# Sequential Mutation of a Nanobody against Hexamitinae Dynein Light Chain

The target was a dynein light chain from Hexamitinae, and the sequence shown may be a single domain of it. Both chains are numbered sequentially, not by an antibody scheme.

Target sequence: MLKDMMTITQSDFPDDSKKIIQQIVAQAIFKNNTEKEISYSIKKQMDQQFQDHFNVVVGRHFGANLTATVERFVFAQVGTLQVLIFKSQC

Starting nanobody sequence: QVQLQESGGGLVQAGGSLRLSCAASGNIPSIDIMGWYRQAPGKEREFVAGILSGITKYADSVKGRFTISRDNAKNTVYLQMNSLKPEDTAVYYCAALILETEEDYWGQGTQVTVSS

Predicted structure:
């Protein structure tokens, strides 16, 4: 059911990590009211889960082009909501 | 335990409409996602529509014709099916997901038959 509701449209994360990321995103959407609150919740959980520092963008209509650290990029869609999670290169 | 009960299925002529309902009962903490799946004879069960906190998603085959909605106070999800086609003939299953436990719950299904 979760995979049908949420599509990972682009990612270089390992497949095992993709399932965990989908749960993090879905919980953040369920428990929060605004795109800013959702992005904050995703960032906190991602940083803890992977012991890293992520950037998160949540919105309905945006384009993005970026360079991310290897195995630290995911772009997902839940209905019309787009979720971009990445670690910057540097 | 969560129990799901579908209603509103039946026989309808092509171009017609039906409204399905699914009520959740039992000791329900919080159902995060509710949705509808369908299974035609000889086919695998397929996703039809889902709703998460007001965000909706539809299969391409039903987009623009079907509308999902949810009454959180009643733990009830609805599927408004318009412009029905014979290809929509299937058993329709209500589904619910509790993210905290990763448990999927399924109803027993309701038959929808669309005649030409």
């Amino acid at each position: 059911m979760l995979k049908d509701m949420m599509t990972i449209t682009q990612s270089d994360f390992p497949d095992d990590s993709k399932k965990i990321i989908q749960q993090i995103v879905a919980q953040a959407i369920f428990k929060n009211n605004t795109e800013k609150e959702i992005s904050y919740s995703i960032k906190k959980q991602m940083d803890q889960q992977f012991q890293d520092h992520f950037n998160v963008v949540v919105g309905r209509h945006f384009g993005a082009n970026l360079t991310a650290t290897v195995e630290r990029f995911v772009f997902a869609q839940v209905g019309t909501l787009q979720v971009l999670i990445f670690k910057s290169q540097c | 335990q969560v129990q799901l009960q579908e209603s509103g299925g039946g026989l309808v002529q092509a171009g017609g409409s039906l409204r399905l309902s699914c009520a959740a009962s039992g000791n329900i903490p919080s159902i995060d996602i509710m949705g509808w799946y369908r299974q035609a004879p000889g086919k695998e069960r397929e996703f039809v529509a889902g709703i998460l906190s007001g965000i909706t998603k539809y299969a391409d085959s039903v987009k623009g014709r079907f509308t999902i909605s949810r009454d959180n106070a009643k733990n009830t999800v609805y599927l408004q099916m318009n412009s029905l086609k014979p290809e929509d003939t299937a058993v329709y299953y209500c589904a619910a997901l509790i993210l905290e436990t990763e448990e999927d719950y399924w109803g027993q299904g309701t038959q929808v038959t669309v005649s030409s």

The structures and the direction of each change in binding were computed, and none was confirmed by measurement.

1. The first trial made the mutation I55L in CDR2 of the starting nanobody, which served as the first parent. The I55L variant, modelled in complex with the target, was seemingly a stronger binder, and it became the new parent. I55 had packed against V78 and L81, two strand residues of the target. L55 kept both contacts and added I29, from a target helix. The two side chains are equally greasy but branch differently, so the gain probably came from a better fit to this nonpolar patch.

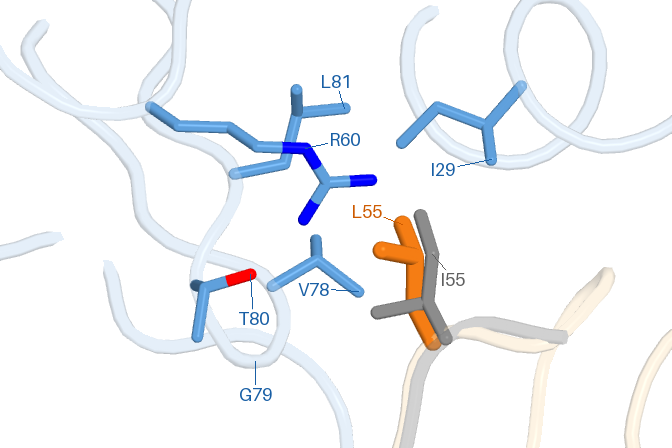
Close-up of I55L with target residues I29, R60, V78, G79, T80 and L81; the old side chain is gray, the new one orange and the target's residues blue. Dashes in these pictures mark polar contacts in a single prediction; the discussion ignores those that don't recur across predictions.

2. The second trial joined a CDR2 mutation to a CDR3 mutation, K57E/L97I. The sequence containing the pair was predicted to bind the target far more loosely, and the parent was kept. In the parent, the side chain of K57 hydrogen-bonded to the backbone of the target's D4 and to T7, and it packed against D4 and M5. L97 packed against the target's L2. The model of the double mutant was too uncertain for its new contacts to be read. A likely reason for the loss is charge, since E57 would place a negative group beside the acidic D4, although this trial alone could not separate the two mutations.

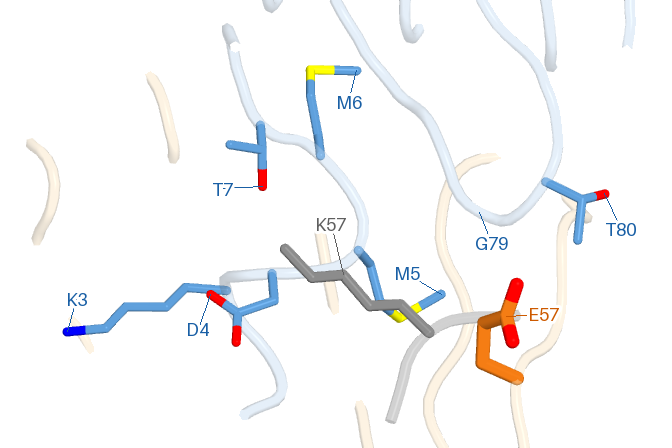
Close-up of K57E with target residues K3, D4, M5, M6, T7, G79 and T80.

3. The third trial made the mutation I33E in CDR1. Engagement of the target by the I33E variant was predicted to wane, and the parent was kept. I33 had packed against M1 and M5 of the target, and E33 still touched both. Around it, the binder's L52 exchanged I29 for M5, L97 and D104 each gained M1, and L99 lost L2. The contacts were therefore rearranged more than lost. The penalty probably reflects the cost of burying a charged group against two nonpolar methionines.

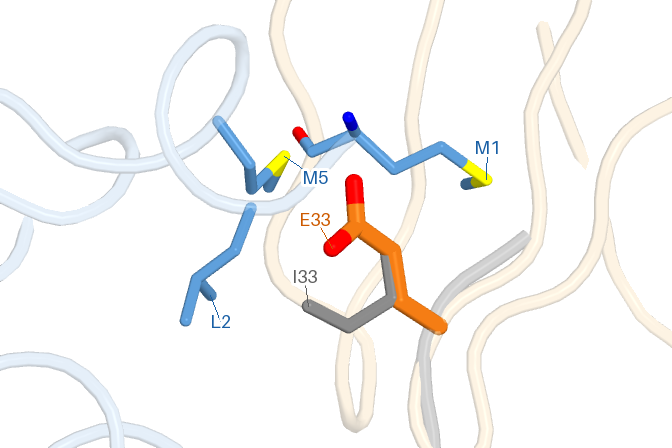
Close-up of I33E with target residues M1, L2 and M5.

4. The fourth trial made the mutation L99Y in CDR3. Introduced into the parent, L99Y was predicted to produce a loss in binding to the target, and it was not carried forward. L99 had packed against L2, A26 and Q27, a mostly nonpolar group of target residues. Y99 kept Q27 and gained Q23, but it lost L2 and A26, and the neighboring E102 of the binder no longer packed against Q23. The larger, partly polar tyrosine seems to have suited this spot less well than leucine.

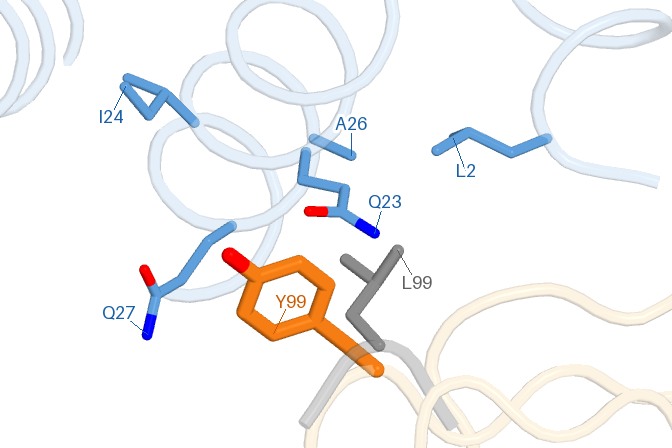
Close-up of L99Y with target residues L2, Q23, I24, A26 and Q27.

5. The fifth trial made the mutation L97I in CDR3, this time alone. The L97I variant, modelled in complex with the target, was seemingly no different as a binder, and the parent stayed as it was. L97 had packed against the target's L2, whereas I97 packed against M1. One nonpolar contact thus replaced another, which may be why little changed. The parent was the same as in the second trial, so the large predicted loss seen there most likely came from K57E and not from L97I.

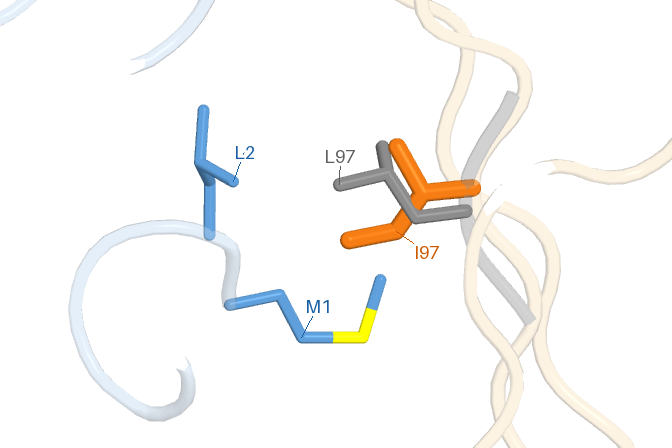
Close-up of L97I with target residues M1 and L2.

6. The sixth trial combined one CDR1 mutation with two in CDR2, I31L/S53A/L55Y. The sequence containing all three was predicted to bind the target with about unchanged tightness, and the parent was kept. I31 had made only slight contact with F30 of the target, and L31 made none that was steady. A53 lost the hydrogen bond from the S53 side chain to the backbone of I29, but it still packed against I29 and added F30. Y55 kept I29 and L81 and lost V78. Small gains and losses may have offset one another, and the trial could not show what each mutation did alone.

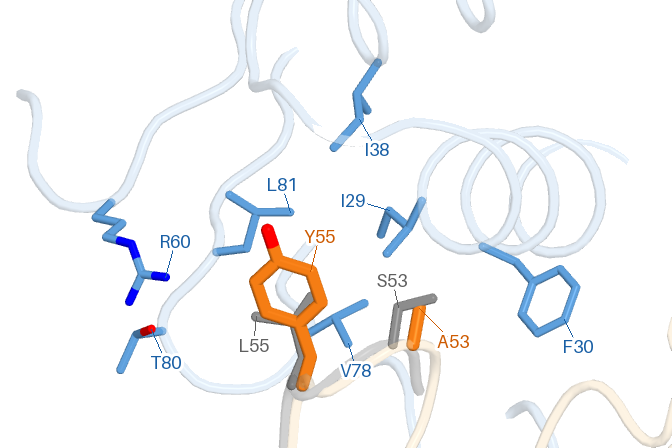
Close-up of L55Y and S53A with target residues I29, F30, I38, R60, V78, T80 and L81.

7. The seventh trial paired a CDR2 mutation with a CDR3 mutation, L55Q/L99F. Engagement of the target by the double mutant was predicted to wane, and the parent was kept. Q55 hydrogen-bonded to T80, at both its backbone and its side chain, but of the three residues L55 had packed against it kept only L81. F99 held the same neighbors as L99, namely L2, A26 and Q27. Elsewhere, S53 gained F30 and L97 gained M1. Placing a polar amide on a greasy patch is a plausible cause, but the effect of F99 was not isolated.

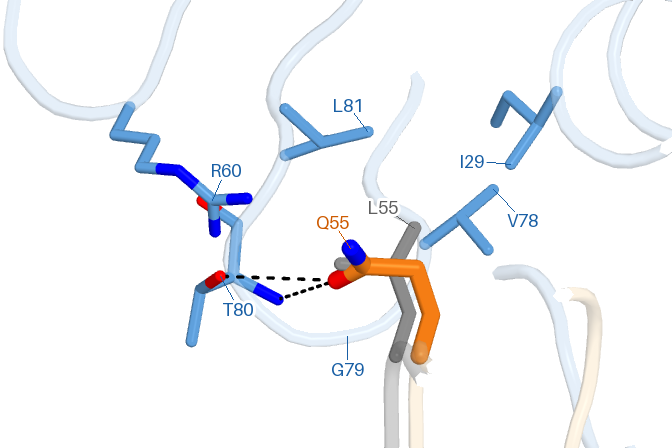
Close-up of L55Q with target residues I29, R60, V78, G79, T80 and L81.

8. The eighth trial combined a CDR2 mutation with a CDR3 mutation, S53K/D104S. Introduced into the parent, the pair was predicted to produce a gain in binding to the target, and both mutations were carried forward. The side chain of S53 had hydrogen-bonded to the backbone of I29 and packed against that residue. K53 instead hydrogen-bonded to the backbone of F30 and N32 and to the side chain of N33, and it packed against F30. D104 had only grazed M1, and S104 made no steady contact. The longer lysine probably helped by reaching more polar groups in this loop, though the part played by D104S remained unknown.

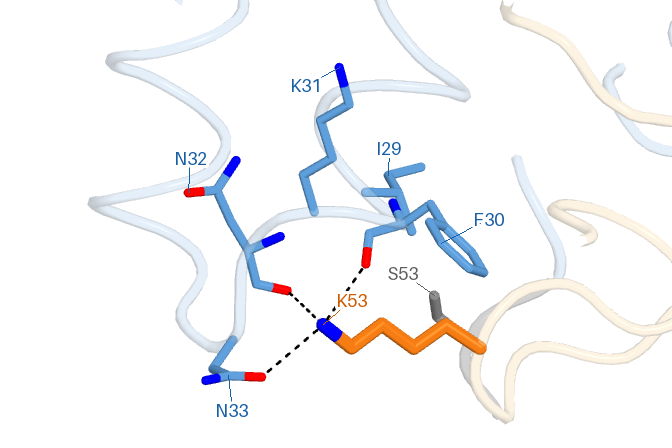
Close-up of S53K with target residues I29, F30, K31, N32 and N33.

9. The ninth trial made the mutation I51V in CDR2. The I51V variant, modelled in complex with the target, was seemingly no different as a binder, and the parent stayed as it was. I51 had made only marginal contact with M5 of the target, and V51 did the same. Valine is slightly smaller but equally nonpolar, so a small effect is unsurprising at the edge of the interface.

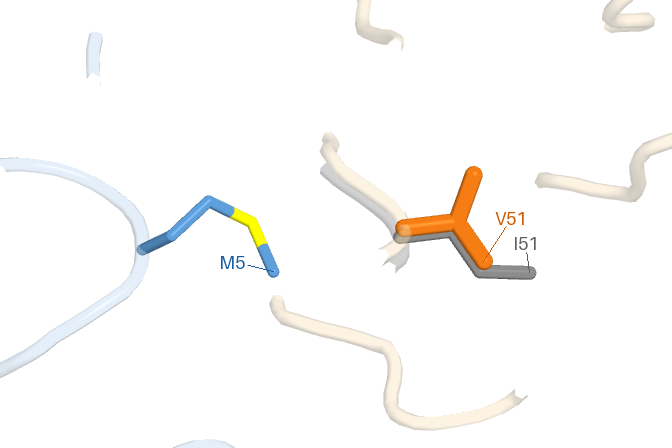
Close-up of I51V with target residue M5.

10. The tenth trial combined a CDR1 mutation with two in CDR2, D32N/G50P/L52A. The sequence containing all three was predicted to bind the target far more loosely, and none was carried forward. L52 had packed against M5, A26, I29 and F30 of the target, and A52 kept only F30. N32 still packed against F30, as D32 had, while P50 packed against M5, which G50 had merely grazed. Elsewhere, I33 gained L2 and L97 gained M1, but S30 lost F30 and L99 lost Q27. The small alanine probably left much of a nonpolar pocket unfilled, but the contributions of D32N and G50P could not be ruled out.

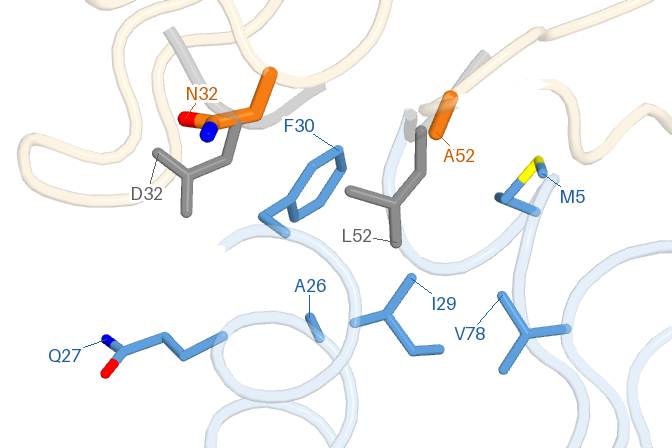
Close-up of L52A and D32N with target residues M5, A26, Q27, I29, F30 and V78.

11. The eleventh trial made the mutation T56Q in CDR2. Engagement of the target by the T56Q variant was predicted to persist about unchanged, and the parent was kept. T56 had lightly touched M5 and G79 of the target, and Q56 touched the same two residues just as lightly. With so little contact on either side of the change, the longer polar side chain had little to alter.

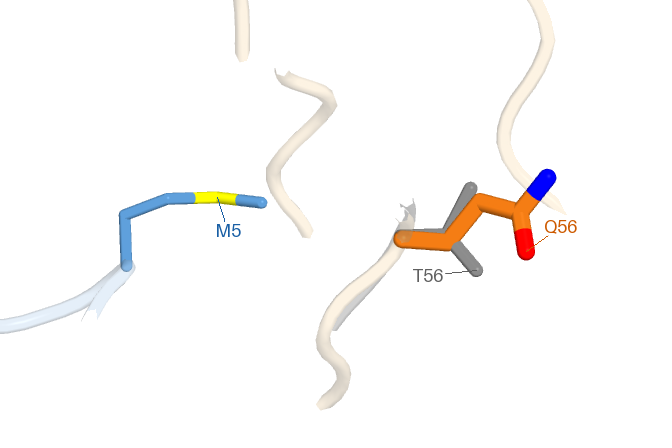
Close-up of T56Q with target residue M5.

12. The twelfth trial returned to CDR2 position 53 with the mutation K53Q. Introduced into the parent, K53Q was predicted to produce a loss in binding to the target, and K53 was kept. The Q53 side chain still hydrogen-bonded to the backbone of F30 and packed against F30, and it gained packing against I29. It lost the hydrogen bonds to the backbone of N32 and to N33. The shorter, uncharged glutamine probably could not serve as many polar partners as lysine. Because position 53 changed alone, this loss could be assigned to it.

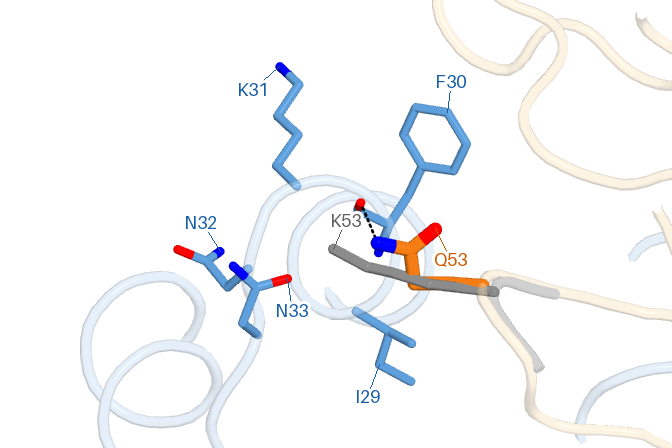
Close-up of K53Q with target residues I29, F30, K31, N32 and N33.

13. The thirteenth trial joined a CDR2 mutation to a CDR3 mutation, I51V/A95V. The double mutant, modelled in complex with the target, was seemingly no different as a binder, and the parent was kept. V51 grazed M5 as I51 had, and V95 packed against the target's M1 as A95 had. L97 also gained packing against M1. The added bulk at position 95 stayed nonpolar and met the same methionine, which may be why it made little difference.

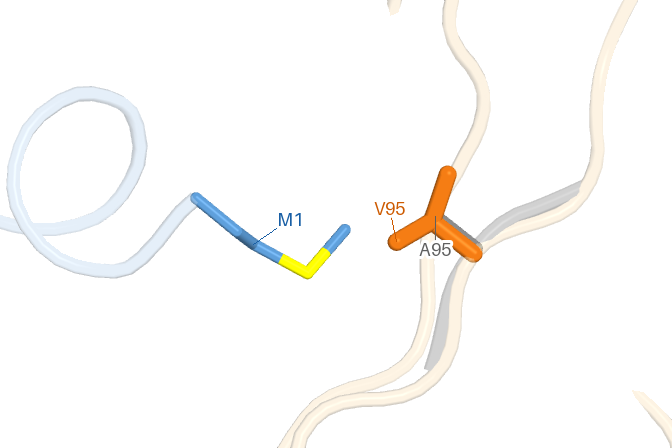
Close-up of A95V with target residue M1.

14. The fourteenth trial made the mutation A96K in CDR3. The sequence containing A96K was predicted to bind the target more tightly, and K96 was carried forward. A96 had only grazed M1, and K96 did no more. The visible changes lay in CDR1, where I31 gained packing against Q27, F30 and K31 of the target, while S30 and D32 lost their packing against F30. The direct contacts of K96 do not explain the gain, and its cause remained open.

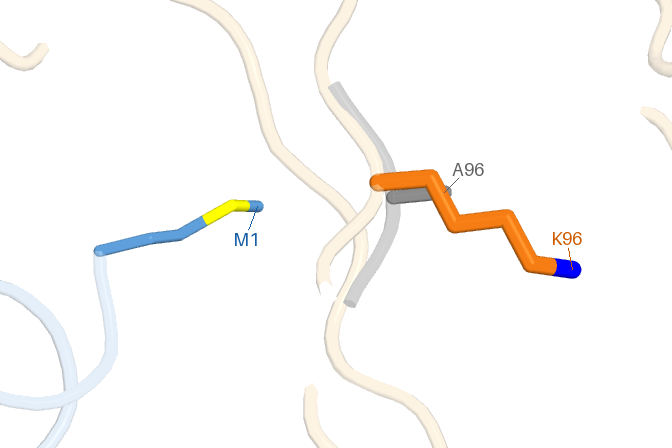
Close-up of A96K with target residue M1.

15. The fifteenth trial made the mutation T56V in CDR2. Engagement of the target by the T56V variant was predicted to persist about unchanged, and the parent was kept. V56 touched M5 and G79 as lightly as T56 had. Neither the longer polar glutamine tried earlier nor the nonpolar valine altered the prediction, as might be expected of a side chain with so little contact.

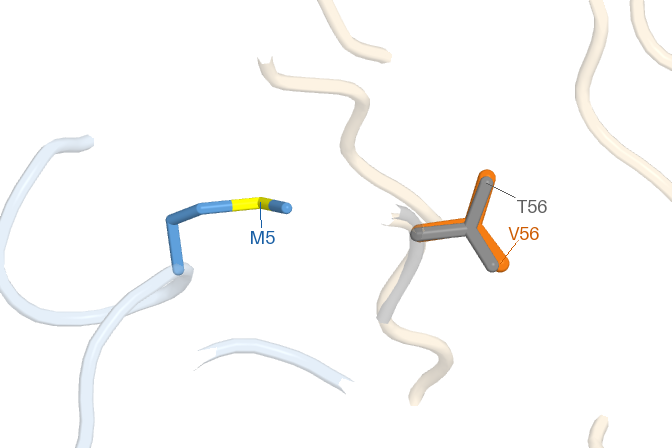
Close-up of T56V with target residue M5.

16. The sixteenth trial combined three CDR1 mutations, I28T/P29S/G35F. Introduced into the parent, they were predicted to produce a gain in binding to the target, and all three were carried forward. Positions 28 and 29 made no steady contact with the target before or after the change. G35 had only grazed M1, whereas F35 packed against both M1 and M5. In exchange, I33 lost M1 and L2, and A95 lost M1. The large aromatic ring probably supplied nonpolar contact that glycine could not, although the three mutations were never tested apart.

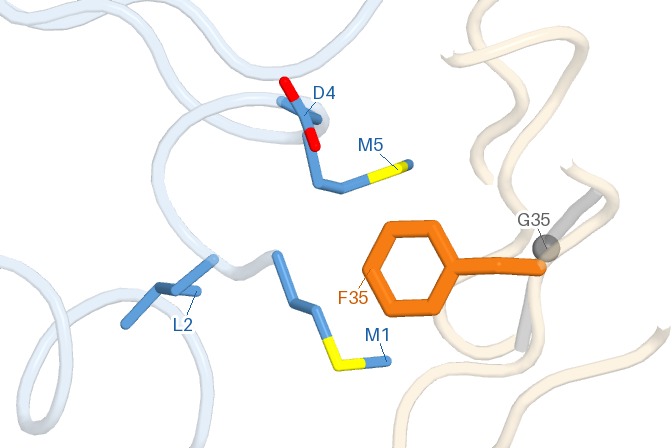
Close-up of G35F with target residues M1, L2, D4 and M5.

The product of the sixteenth trial was the best design overall, and it was predicted to bind far better than the starting nanobody. It carried I28T, P29S, G35F, S53K, I55L, A96K and D104S.

Final nanobody sequence: QVQLQESGGGLVQAGGSLRLSCAASGNTSSIDIMFWYRQAPGKEREFVAGILKGLTKYADSVKGRFTISRDNAKNTVYLQMNSLKPEDTAVYYCAKLILETEESYWGQGTQVTVSS

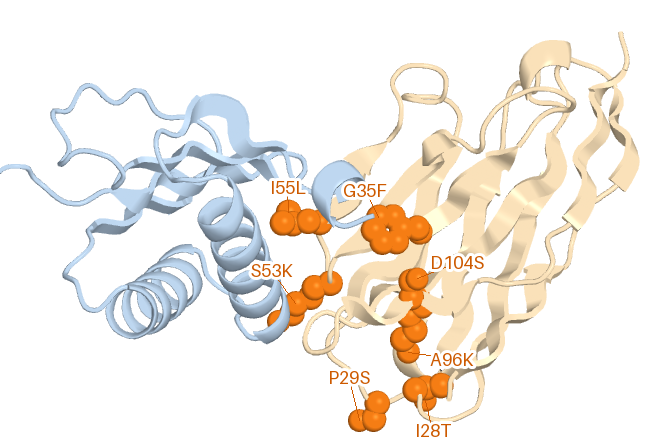
The whole final complex, with the target in pale blue, the binder in pale orange and the side chains that differ from the start shown as orange spheres.

What this target wants from a binder, according to the predictions, was first of all a nonpolar surface. L55 was favored against I29, V78 and L81, and isoleucine there was predicted to be weaker. Glutamine at that position appeared only in a losing pair, and tyrosine only in a neutral triple. L52 filled the space between M5, A26, I29 and F30, and its replacement by alanine formed part of a triple with a large predicted loss. L99 was preferred to tyrosine beside A26 and Q27. Near M1 and M5, the predictions favored a nonpolar residue at position 33 over glutamate, and probably phenylalanine at position 35.

Polar side chains were favored where they had definite partners. K53 served the F30 to N33 stretch better than glutamine did. K57 bonded to the backbone of D4 and to T7, and an acidic residue there is probably best avoided. K96 was also favored, for reasons the contacts did not show. Positions 51 and 56 tolerated the changes tried, as did position 97 when leucine became isoleucine, so they offered little to gain from similar substitutions.